Mutating a minibinder against PyrR

The target is the bifunctional pyr operon transcriptional regulator/uracil phosphoribosyltransferase PyrR from Betaproteobacteria.

Target sequence: MTGNGEQGKAKAAGAAGHLMLDAEALYRELVQGVAALLGPASRLVGITSGGAWLAETRLPFDVNAAQVIVLDDVLYTGRTIRAVVNELFDYGRPASVKLAVLVDRGGRELPIQADFAAARVSVAASQSLALERDAAGAFAFELRARP

Starting binder sequence: MFEIPADFRDEDGNEYEFRITFDDDGNVVESTVDSNADPDTEAGQRARRKFELLARVIRDLVKAHDVDYAMISYYD

A model of the two together, with the target as the first chain:
């Protein structure tokens, strides 16, 4: 059962040809969305990304029978999530693995959906959605051309 | 005091150790990166921004719900 995207609809701002999302607002939405998914066996797993290939990961909690909630900033093809799910199952047998993200940008290449997305937007394959800080230090997502 | 650590290794094999510490009110007391290379690479800075934002999410949830957590790296 995939979640309804009514919560945290995208708020477009900025100049022509550039999409900016207020990631500070989306962060607050994500906190609320994840809180609604929590139960007594829940465990949070945040993803740091940008690496080249799988490395050993240590988890400070028992995965067996856990309701793992994976946190990421942007859901795109689903390939990173697939890799993380594979890694989690190397540690044990979670009861469930759910996904919560700030932004679902579309462009899935695998049958993977977020259980919560603070915003849903459509981004062309020629573009990327980058997490940046503005001049005031606040987080925002910006559209950029992919190299 | 509440500390969230994370490790990250970029595609060139550079290693980064991120750490952020929050006080009891949720304010950032310290945010550091240790690296065996240039910590100001684009990959390192991008990972740090993502780490910092997700750490705030975890902070709020741990404070409100006392949930266990971890940060993990993905390499492709």
């Amino acid at each position: 059962m995939t979640g309804n995207g009514e919560q945290g609809k995208a708020k477009a701002a900025g100049a022509a040809g550039h999409l900016m999302l207020d990631a500070e607002a989306l962060y607050r939405e994500l906190v609320q969305g994840v809180a609604a998914l929590l139960g007594p066996a829940s465990r949070l797993v945040g993803i740091t990304s940008g690496g080249a290939w799988l490395a050993e990961t240590r988890l400070p909690f028992d995965v067996n029978a856990a309701q793992v909630i994976v946190l990421d900033d942007v859901l795109y093809t689903g390939r990173t999530i697939r890799a993380v799910v594979n890694e989690l199952f190397d540690y044990g047998r979670p009861a469930s693995v759910k996904l919560a993200v700030l932004v679902d940008r579309g462009g899935r290449e695998l049958p993977i959906q977020a259980d919560f997305a603070a915003a849903r937007v459509s981004v062309a394959a020629s573009q990327s959605l980058a997490l940046e800080r503005d001049a005031a230090g606040a987080f925002a997502f910006e559209l950029r051309a992919r190299p | 005091m509440f500390e969230i650590p994370a490790d990250f290794r970029d595609e060139d094999g550079n290693e980064y150790e991120f750490r952020i510490t929050f006080d009891d009110d949720g304010n950032v007391v310290e945010s550091t990166v240790d690296s065996n290379a240039d910590p100001d690479t684009e990959a390192g800075q991008r990972a740090r921004r993502k780490f910092e934002l997700l750490a705030r999410v975890i902070r709020d949830l741990v404070k409100a719900h006392d949930v266990d957590y971890a940060m993990i790296s993905y390499y492709d």

All structures here are computed, and every effect on binding is an estimate that no experiment has tested.

Round 1 makes the binder mutations Arg9Gln, Ile20Leu and Leu53Ile. Arg9 grazes target Gly51 and Ala52, Ile20 has no lasting contact, and Leu53, on the binder's helix, sits among target Tyr27, Leu102, Leu131 and Phe139. How does the variant bind compared with the start?

It is predicted to bind more tightly and becomes the current lead. Ile53 keeps those neighbors and adds target Ala23, while Gln9 forms a backbone hydrogen bond with target Gly51. Either could help, but their effects cannot be separated.

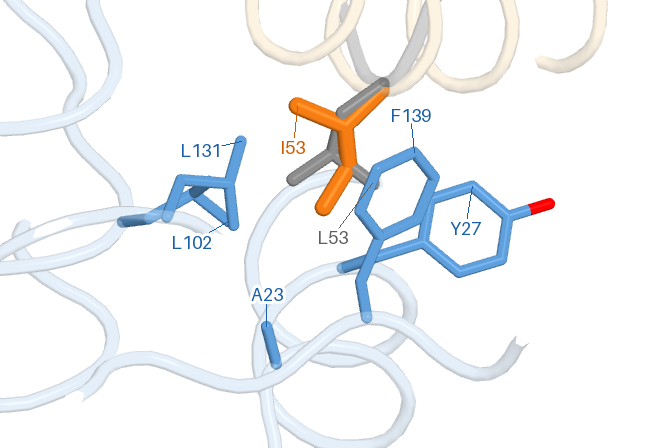
Leu53Ile among target Ala23, Tyr27, Leu102, Leu131 and Phe139, with the old side chain gray, the new one orange and target residues blue. Here and below, any dashes link polar atoms that lie close in one sampled model; the text follows the consensus of the predictions, so the two can differ.

Round 2 tries His65Tyr, Asp68Pro and Tyr75Pro. His65 touches target Ala35 and Leu38, Asp68 forms a salt bridge with target Arg43, and Tyr75 lies against target Gly50 and Gly51. Do these mutations do anything to binding?

Not really: the prediction is neutral, and the lead stays. Tyr65 keeps the same partners, Pro68 trades the salt bridge for contact with target Phe61, and Pro75 gains a backbone hydrogen bond to target Thr80. Gains and losses may cancel.

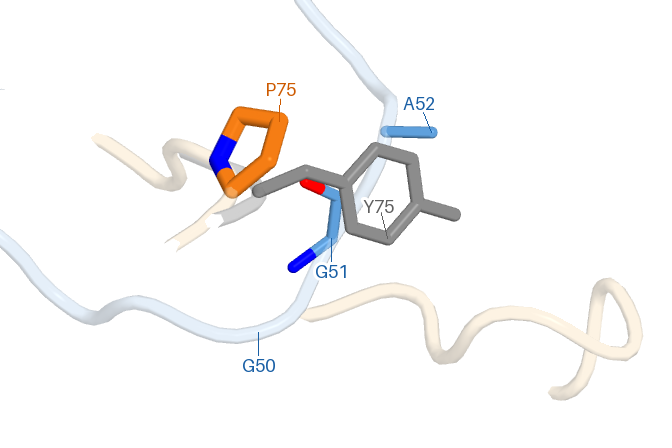
Tyr75Pro beside target Gly50, Gly51 and Ala52.

Round 3 pairs Val57Met with Ser73Asn. Val57 rests against target Tyr27, Leu30 and Val31, and Ser73 hydrogen-bonds to target Thr48. Does the pair weaken or strengthen binding?

It weakens predicted binding and is dropped. Met57 reaches target Leu71, but binder Ile53 and Asp60 lose contacts, and Asn73 loses the hydrogen bond. The longer methionine may nudge the helix out of place.

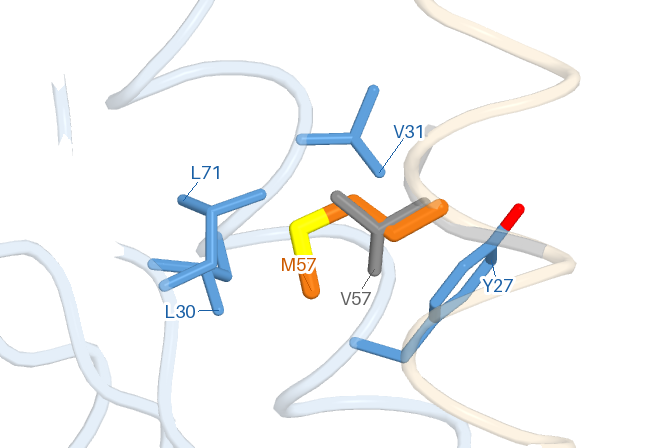
Val57Met beside target Tyr27, Leu30, Val31 and Leu71.

Round 4 brings Lys50Asn, Val67Gln and Tyr74Asn. Lys50 forms salt bridges with target Asp72 and Asp73, Val67 touches target Ser42 and Leu44, and Tyr74 meets target Trp53, Thr80 and Ala83. Gain, loss or wash?

A predicted loss, so the lead stands. Asn50 makes hydrogen bonds but no salt bridges, Gln67 adds target Leu38, and Asn74 leaves target Trp53 and Ala83. Lost charge pairing and nonpolar contact are both plausible causes.

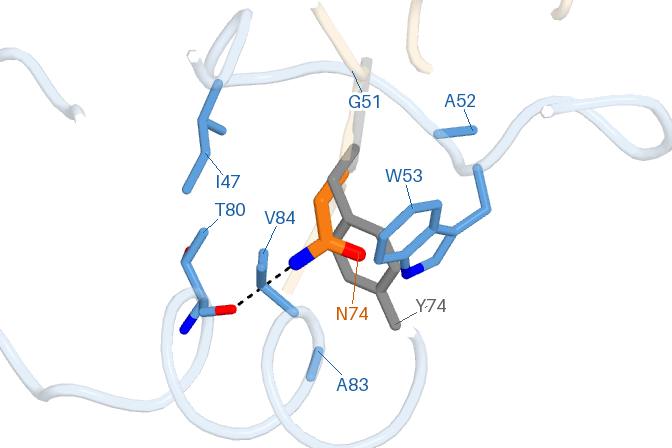
Tyr74Asn near target Gly51, Trp53, Thr80 and Ala83.

Round 5 makes Arg49Glu, Lys50Asp and Val57Tyr. Arg49 pairs with target Glu132, Lys50 with target Asp72 and Asp73, and Val57 faces the target helix bearing Tyr27. How does binding compare with the current lead's?

It is predicted to be far weaker, and the variant is discarded. The binder cannot be placed reliably, so its contacts are unknown. Acids facing acids probably repel, and tyrosine may be too large for position 57.

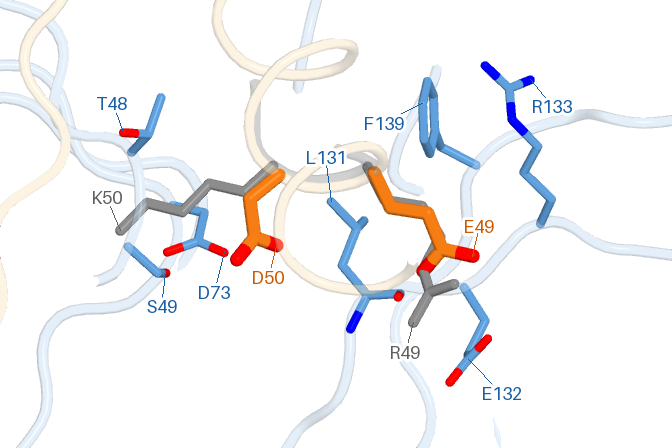
Lys50Asp and Arg49Glu, laid onto the earlier design's pose, near target Asp73, Glu132 and Arg133.

Round 6 tests Gln9Thr, Met71Thr and Ile72Phe. Gln9 bonds to target Gly51. On the binder strand that pairs with the target's, Met71 touches target Gly46 and Ile72 touches target Val45 and Trp53. Does binding change at all?

Yes, it weakens in the model, and the lead stays. Thr9 loses the backbone bond, Thr71 makes only glancing contact, and Phe72 exchanges target Trp53 for Val84 and Glu87. The fit along both binder strands may suffer.

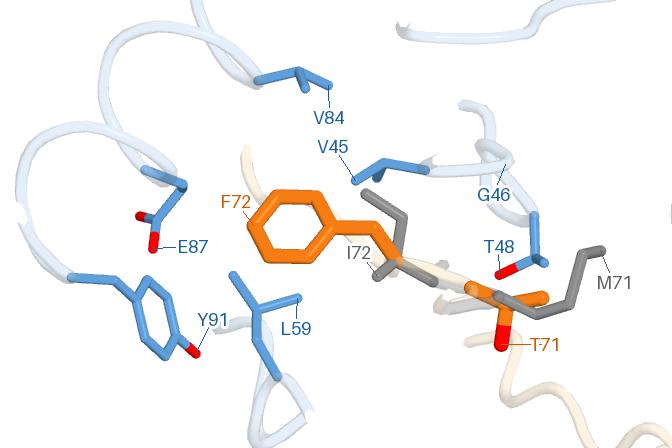
Ile72Phe and Met71Thr near target Val45, Gly46, Val84 and Glu87.

Round 7 combines Ala6Arg, Glu52Gln and Val57Phe. Ala6 skims target Thr48, Glu52 forms a salt bridge with target Arg133, and Val57 meets target Tyr27, Leu30 and Val31. Does this weaken or strengthen binding?

It greatly weakens predicted binding and is rejected. No trustworthy arrangement of the complex emerges. Bulk at position 57 is again a suspect, as is removing the charge that complements target Arg133.

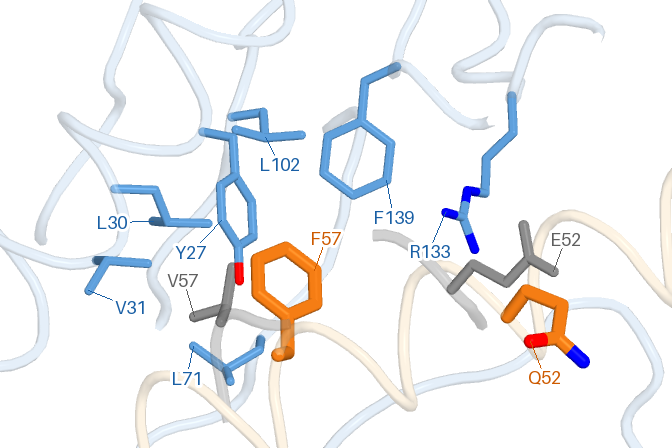
Val57Phe and Glu52Gln with target Tyr27, Leu30, Val31 and Arg133.

Round 8 introduces Asp7Phe, Asp60Leu and Ser73Asn. Asp7 grazes target Thr48, while Asp60 and Ser73 hydrogen-bond to target Tyr27 and Thr48, respectively. A quick check: gain, loss or wash?

A predicted wash, leaving the lead unchanged. Both bonds disappear, but Leu60 still touches target Val31 and Phe7 gains a backbone bond to target Thr48. Since Asn73 is tolerated here, methionine looks the likelier problem in round 3.

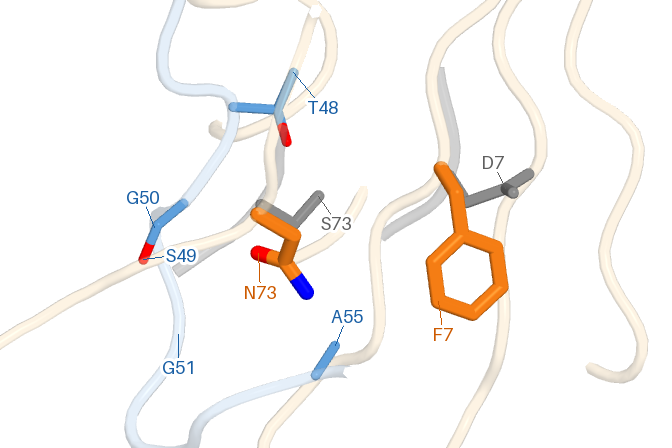
Ser73Asn and Asp7Phe near target Thr48, Ser49 and Gly50.

Round 9 makes Glu52Leu, Asp68Glu and Ser73Ala. The old residues engage target Arg133, Arg43 and Thr48, respectively. How does this variant bind relative to the current lead?

It is expected to bind more weakly and is set aside. Glu68 preserves its salt bridge, Leu52 gives one up for contact with target Phe139, and Ala73 lacks serine's hydroxyl. The serine's bond also vanishes in neutral rounds, so position 52 is the stronger suspect.

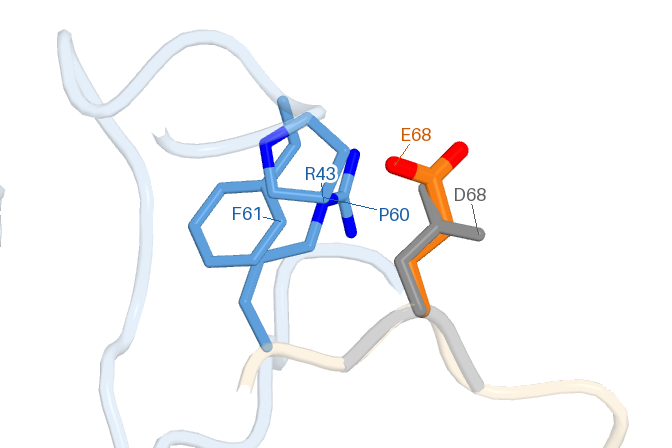
Asp68Glu beside target Arg43, Pro60 and Phe61.

Round 10 tries Arg49Tyr, Ile53Phe and Ile72Arg. Arg49 bonds to target Glu132 and the Leu131 backbone, Ile53 fills the pocket by target Ala23, and Ile72 meets target Val45 and Trp53. Is there any effect on binding?

Yes, computed binding falls sharply, and the lead holds. Tyr49 loses both bonds, Phe53 exchanges target Ala23 for Leu30, and Arg72 lies against target Val45 and Leu59. Losing a charge pair while placing a charge among nonpolar residues is probably costly.

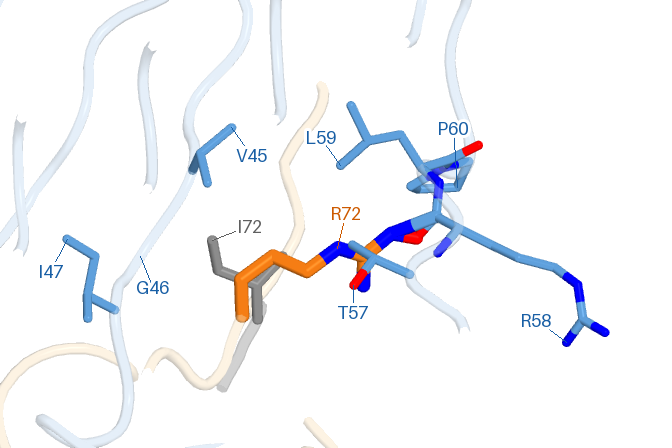
Ile72Arg near target Val45, Ile47 and Leu59.

Round 11 pairs Phe51Leu with Ile72Val. Phe51 leans on target Thr48, and Ile72 on target Val45 and Trp53. Does binding weaken or strengthen?

It weakens greatly in the prediction, so neither is kept. Leu51 hardly reaches target Thr48, while Val72 retains its partners and adds target Ile47. Smaller side chains may leave gaps, but the contacts do not explain so large a drop.

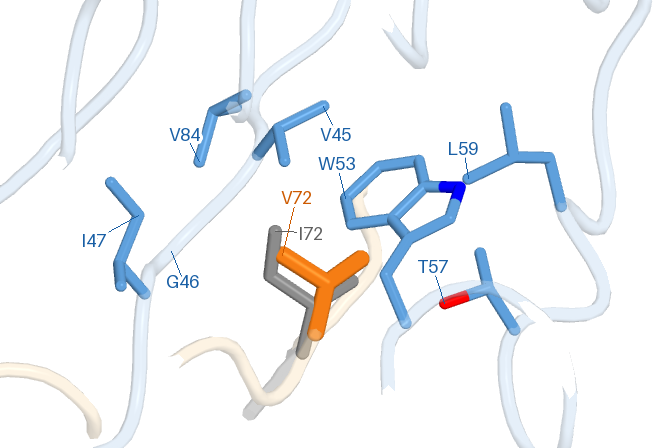
Ile72Val near target Val45, Ile47 and Trp53.

Round 12 changes the binder's tail with Tyr74Val, Tyr75Pro and Asp76Ser. Tyr74 touches target Trp53, Thr80 and Ala83, Tyr75 touches target Gly50 and Gly51, and Asp76 has no stable partner. Gain, loss or wash?

A predicted gain, and this becomes the current lead. Val74 and Pro75 both meet target Trp53, Val74 also reaches target Val84, and Ser76 only brushes the surface. Valine favors strands and may seat the tail better, though no mutation is tested alone.

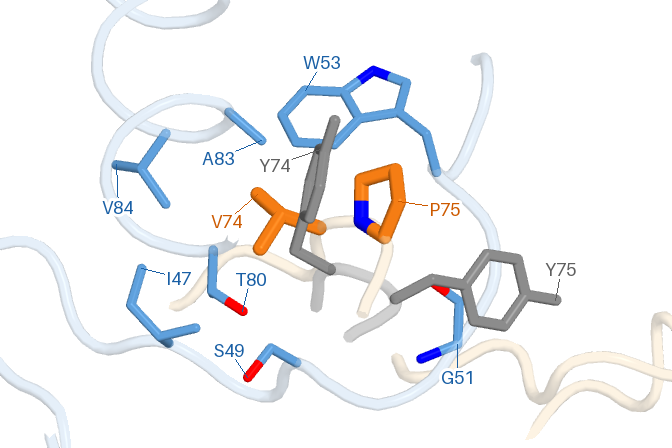
Tyr74Val and Tyr75Pro near target Gly51, Trp53 and Val84.

Round 13 brings Leu54Phe, Leu61Tyr and Ser76Arg. Binder Leu54 touches target Leu71 and Asp72, Leu61 nestles among target Val31, Val34, Ala35 and Leu44, and Ser76 skims target Gly50. How does the variant compare with the current lead?

It is predicted to bind far more weakly and is dropped. Phe54 adds target Asp73, Arg76 rests on target Gly50, and Tyr61 touches only target Ala35 and Leu38. Tyrosine may not fit the hollow that leucine fills.

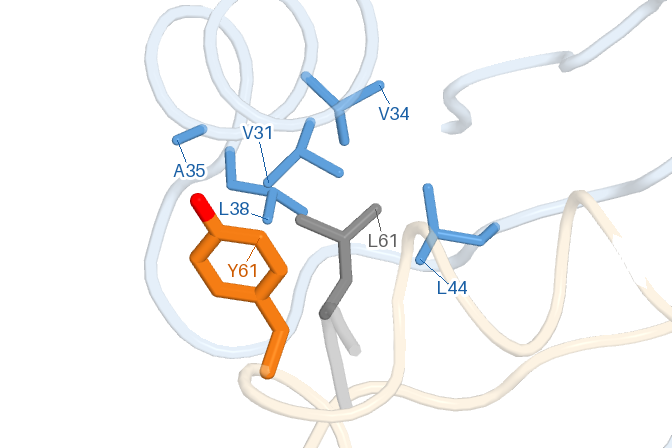
Leu61Tyr with target Val31, Val34, Ala35, Leu38 and Leu44.

Round 14 tests Ala70Arg and Ile72Met. Both positions pair with the target's strand; Ala70 also touches target Pro60 and Phe61, and Ile72 now touches target Val45, Ile47 and Thr57. Do the mutations affect binding at all?

Yes, modeled binding weakens, and the lead stays. The pairing survives, Arg70 bonds to the backbone of target Arg58, and Met72 reaches target Val84, Glu87 and Leu88. These contacts do not explain the loss, though immobilizing flexible side chains may carry a cost.

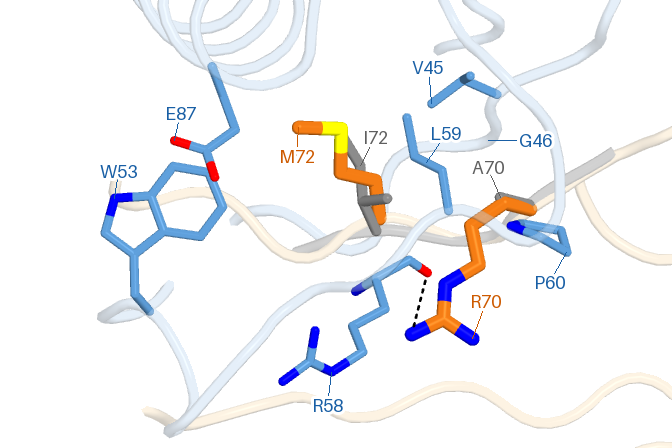
Ile72Met and Ala70Arg near target Val45, Arg58, Pro60 and Glu87.

Round 15 makes Ile58Asn, Asp60Asn and Pro75His. Ile58 touches target Leu71, Asp60 bonds to target Tyr27, and Pro75 rests on target Trp53. Does the set weaken or strengthen binding?

It weakens predicted binding severely and is rejected. Asn58 scarcely reaches target Leu71, Asn60 loses target Tyr27, and His75 leaves target Trp53. Round 8 tolerates losing Asp60's bond, so the missing nonpolar contacts seem more important.

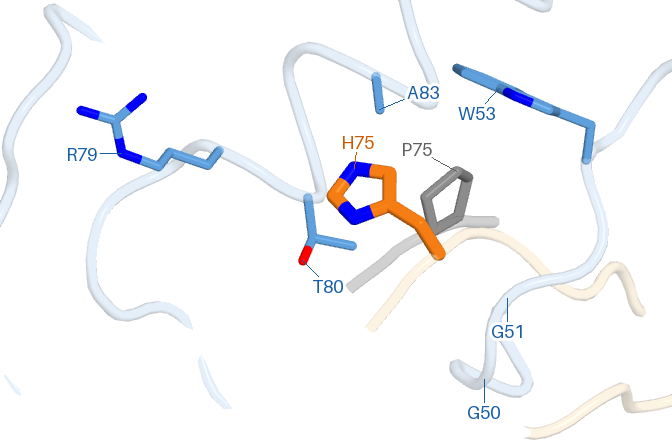
Pro75His near target Gly51, Trp53 and Ala83.

Round 16 pairs Ala6Leu with Asp68Pro. Ala6 grazes target Thr48, while Asp68 has a salt bridge to target Arg43 and a backbone bond to target Leu44. Gain, loss or wash?

A predicted gain, and both mutations join the current lead. Leu6 remains peripheral, and Pro68 keeps the backbone bond without the salt bridge. Binder Glu11 gains contact with target Ala52, and binder Ala47 with target Thr48, while some other contacts fade. Proline may stiffen its loop, but it also appears in neutral round 2, so credit is uncertain.

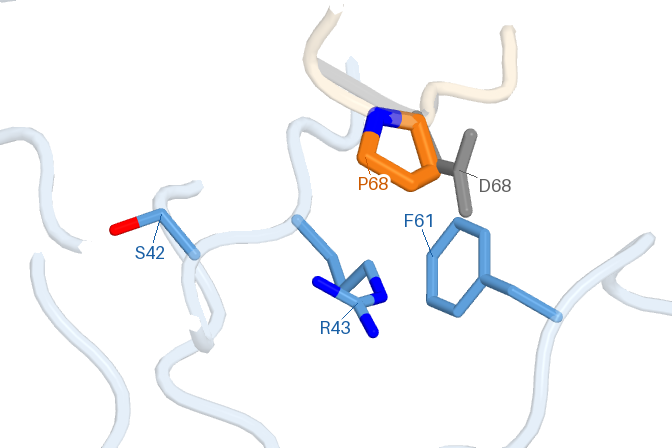
Asp68Pro beside target Ser42, Arg43 and Phe61.

Round 17 tries Asp10Ala, Val57Thr and Ser76Leu. Asp10 and Ser76 lie loosely near target Gly50, and Val57 meets target Tyr27, Leu30 and Val31. How does this variant bind compared with the current lead?

It is predicted to bind far more weakly and is not kept. Ala10 and Leu76 remain marginal, and Thr57 keeps valine's neighbors, so their contacts explain little. Burying threonine's hydroxyl in a nonpolar patch is a plausible penalty.

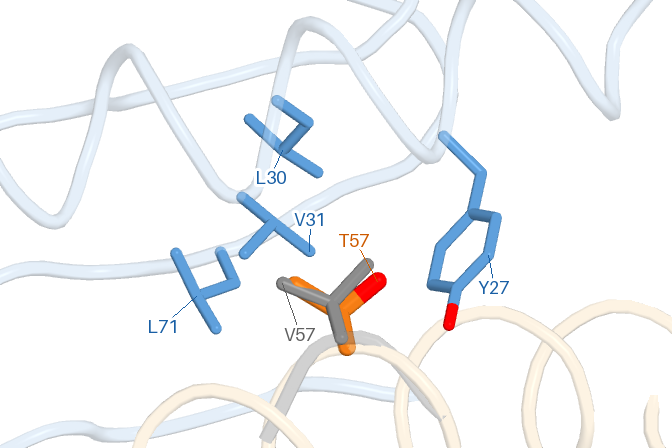
Val57Thr beside target Tyr27, Leu30, Val31 and Leu71.

The best design overall comes from round 16 and is predicted to bind far better than the start. It carries Ala6Leu, Arg9Gln, Ile20Leu, Leu53Ile, Asp68Pro, Tyr74Val, Tyr75Pro and Asp76Ser.

Final binder sequence: MFEIPLDFQDEDGNEYEFRLTFDDDGNVVESTVDSNADPDTEAGQRARRKFEILARVIRDLVKAHDVPYAMISVPS

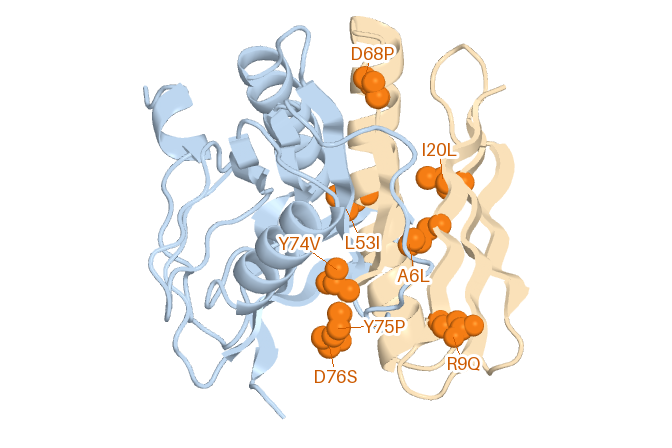
The final complex, with the target pale blue, the binder pale orange and side chains that differ from the start as orange spheres.

Against this target, the predictions favor a binder helix with an aliphatic face of Ile53, Leu54, Val57, Ile58 and Leu61. Complementary charges flank it: binder Arg49 for target Glu132, Lys50 for target Asp72 and Asp73, and Glu52 for target Arg133. They also favor backbone pairing with the target along binder positions 68 to 74, with proline accepted at 68, a small alanine at 70 and isoleucine at 72, followed by compact Val74 and Pro75 against target Trp53.

The changes to avoid in the binder appear to be larger or polar residues at 57, aromatic rings at 53, 54 or 61, a polar residue at 58, removal of the flanking charges, and replacement of Phe51 or Ile72. Because every round changes several residues together, each of these preferences remains an inference.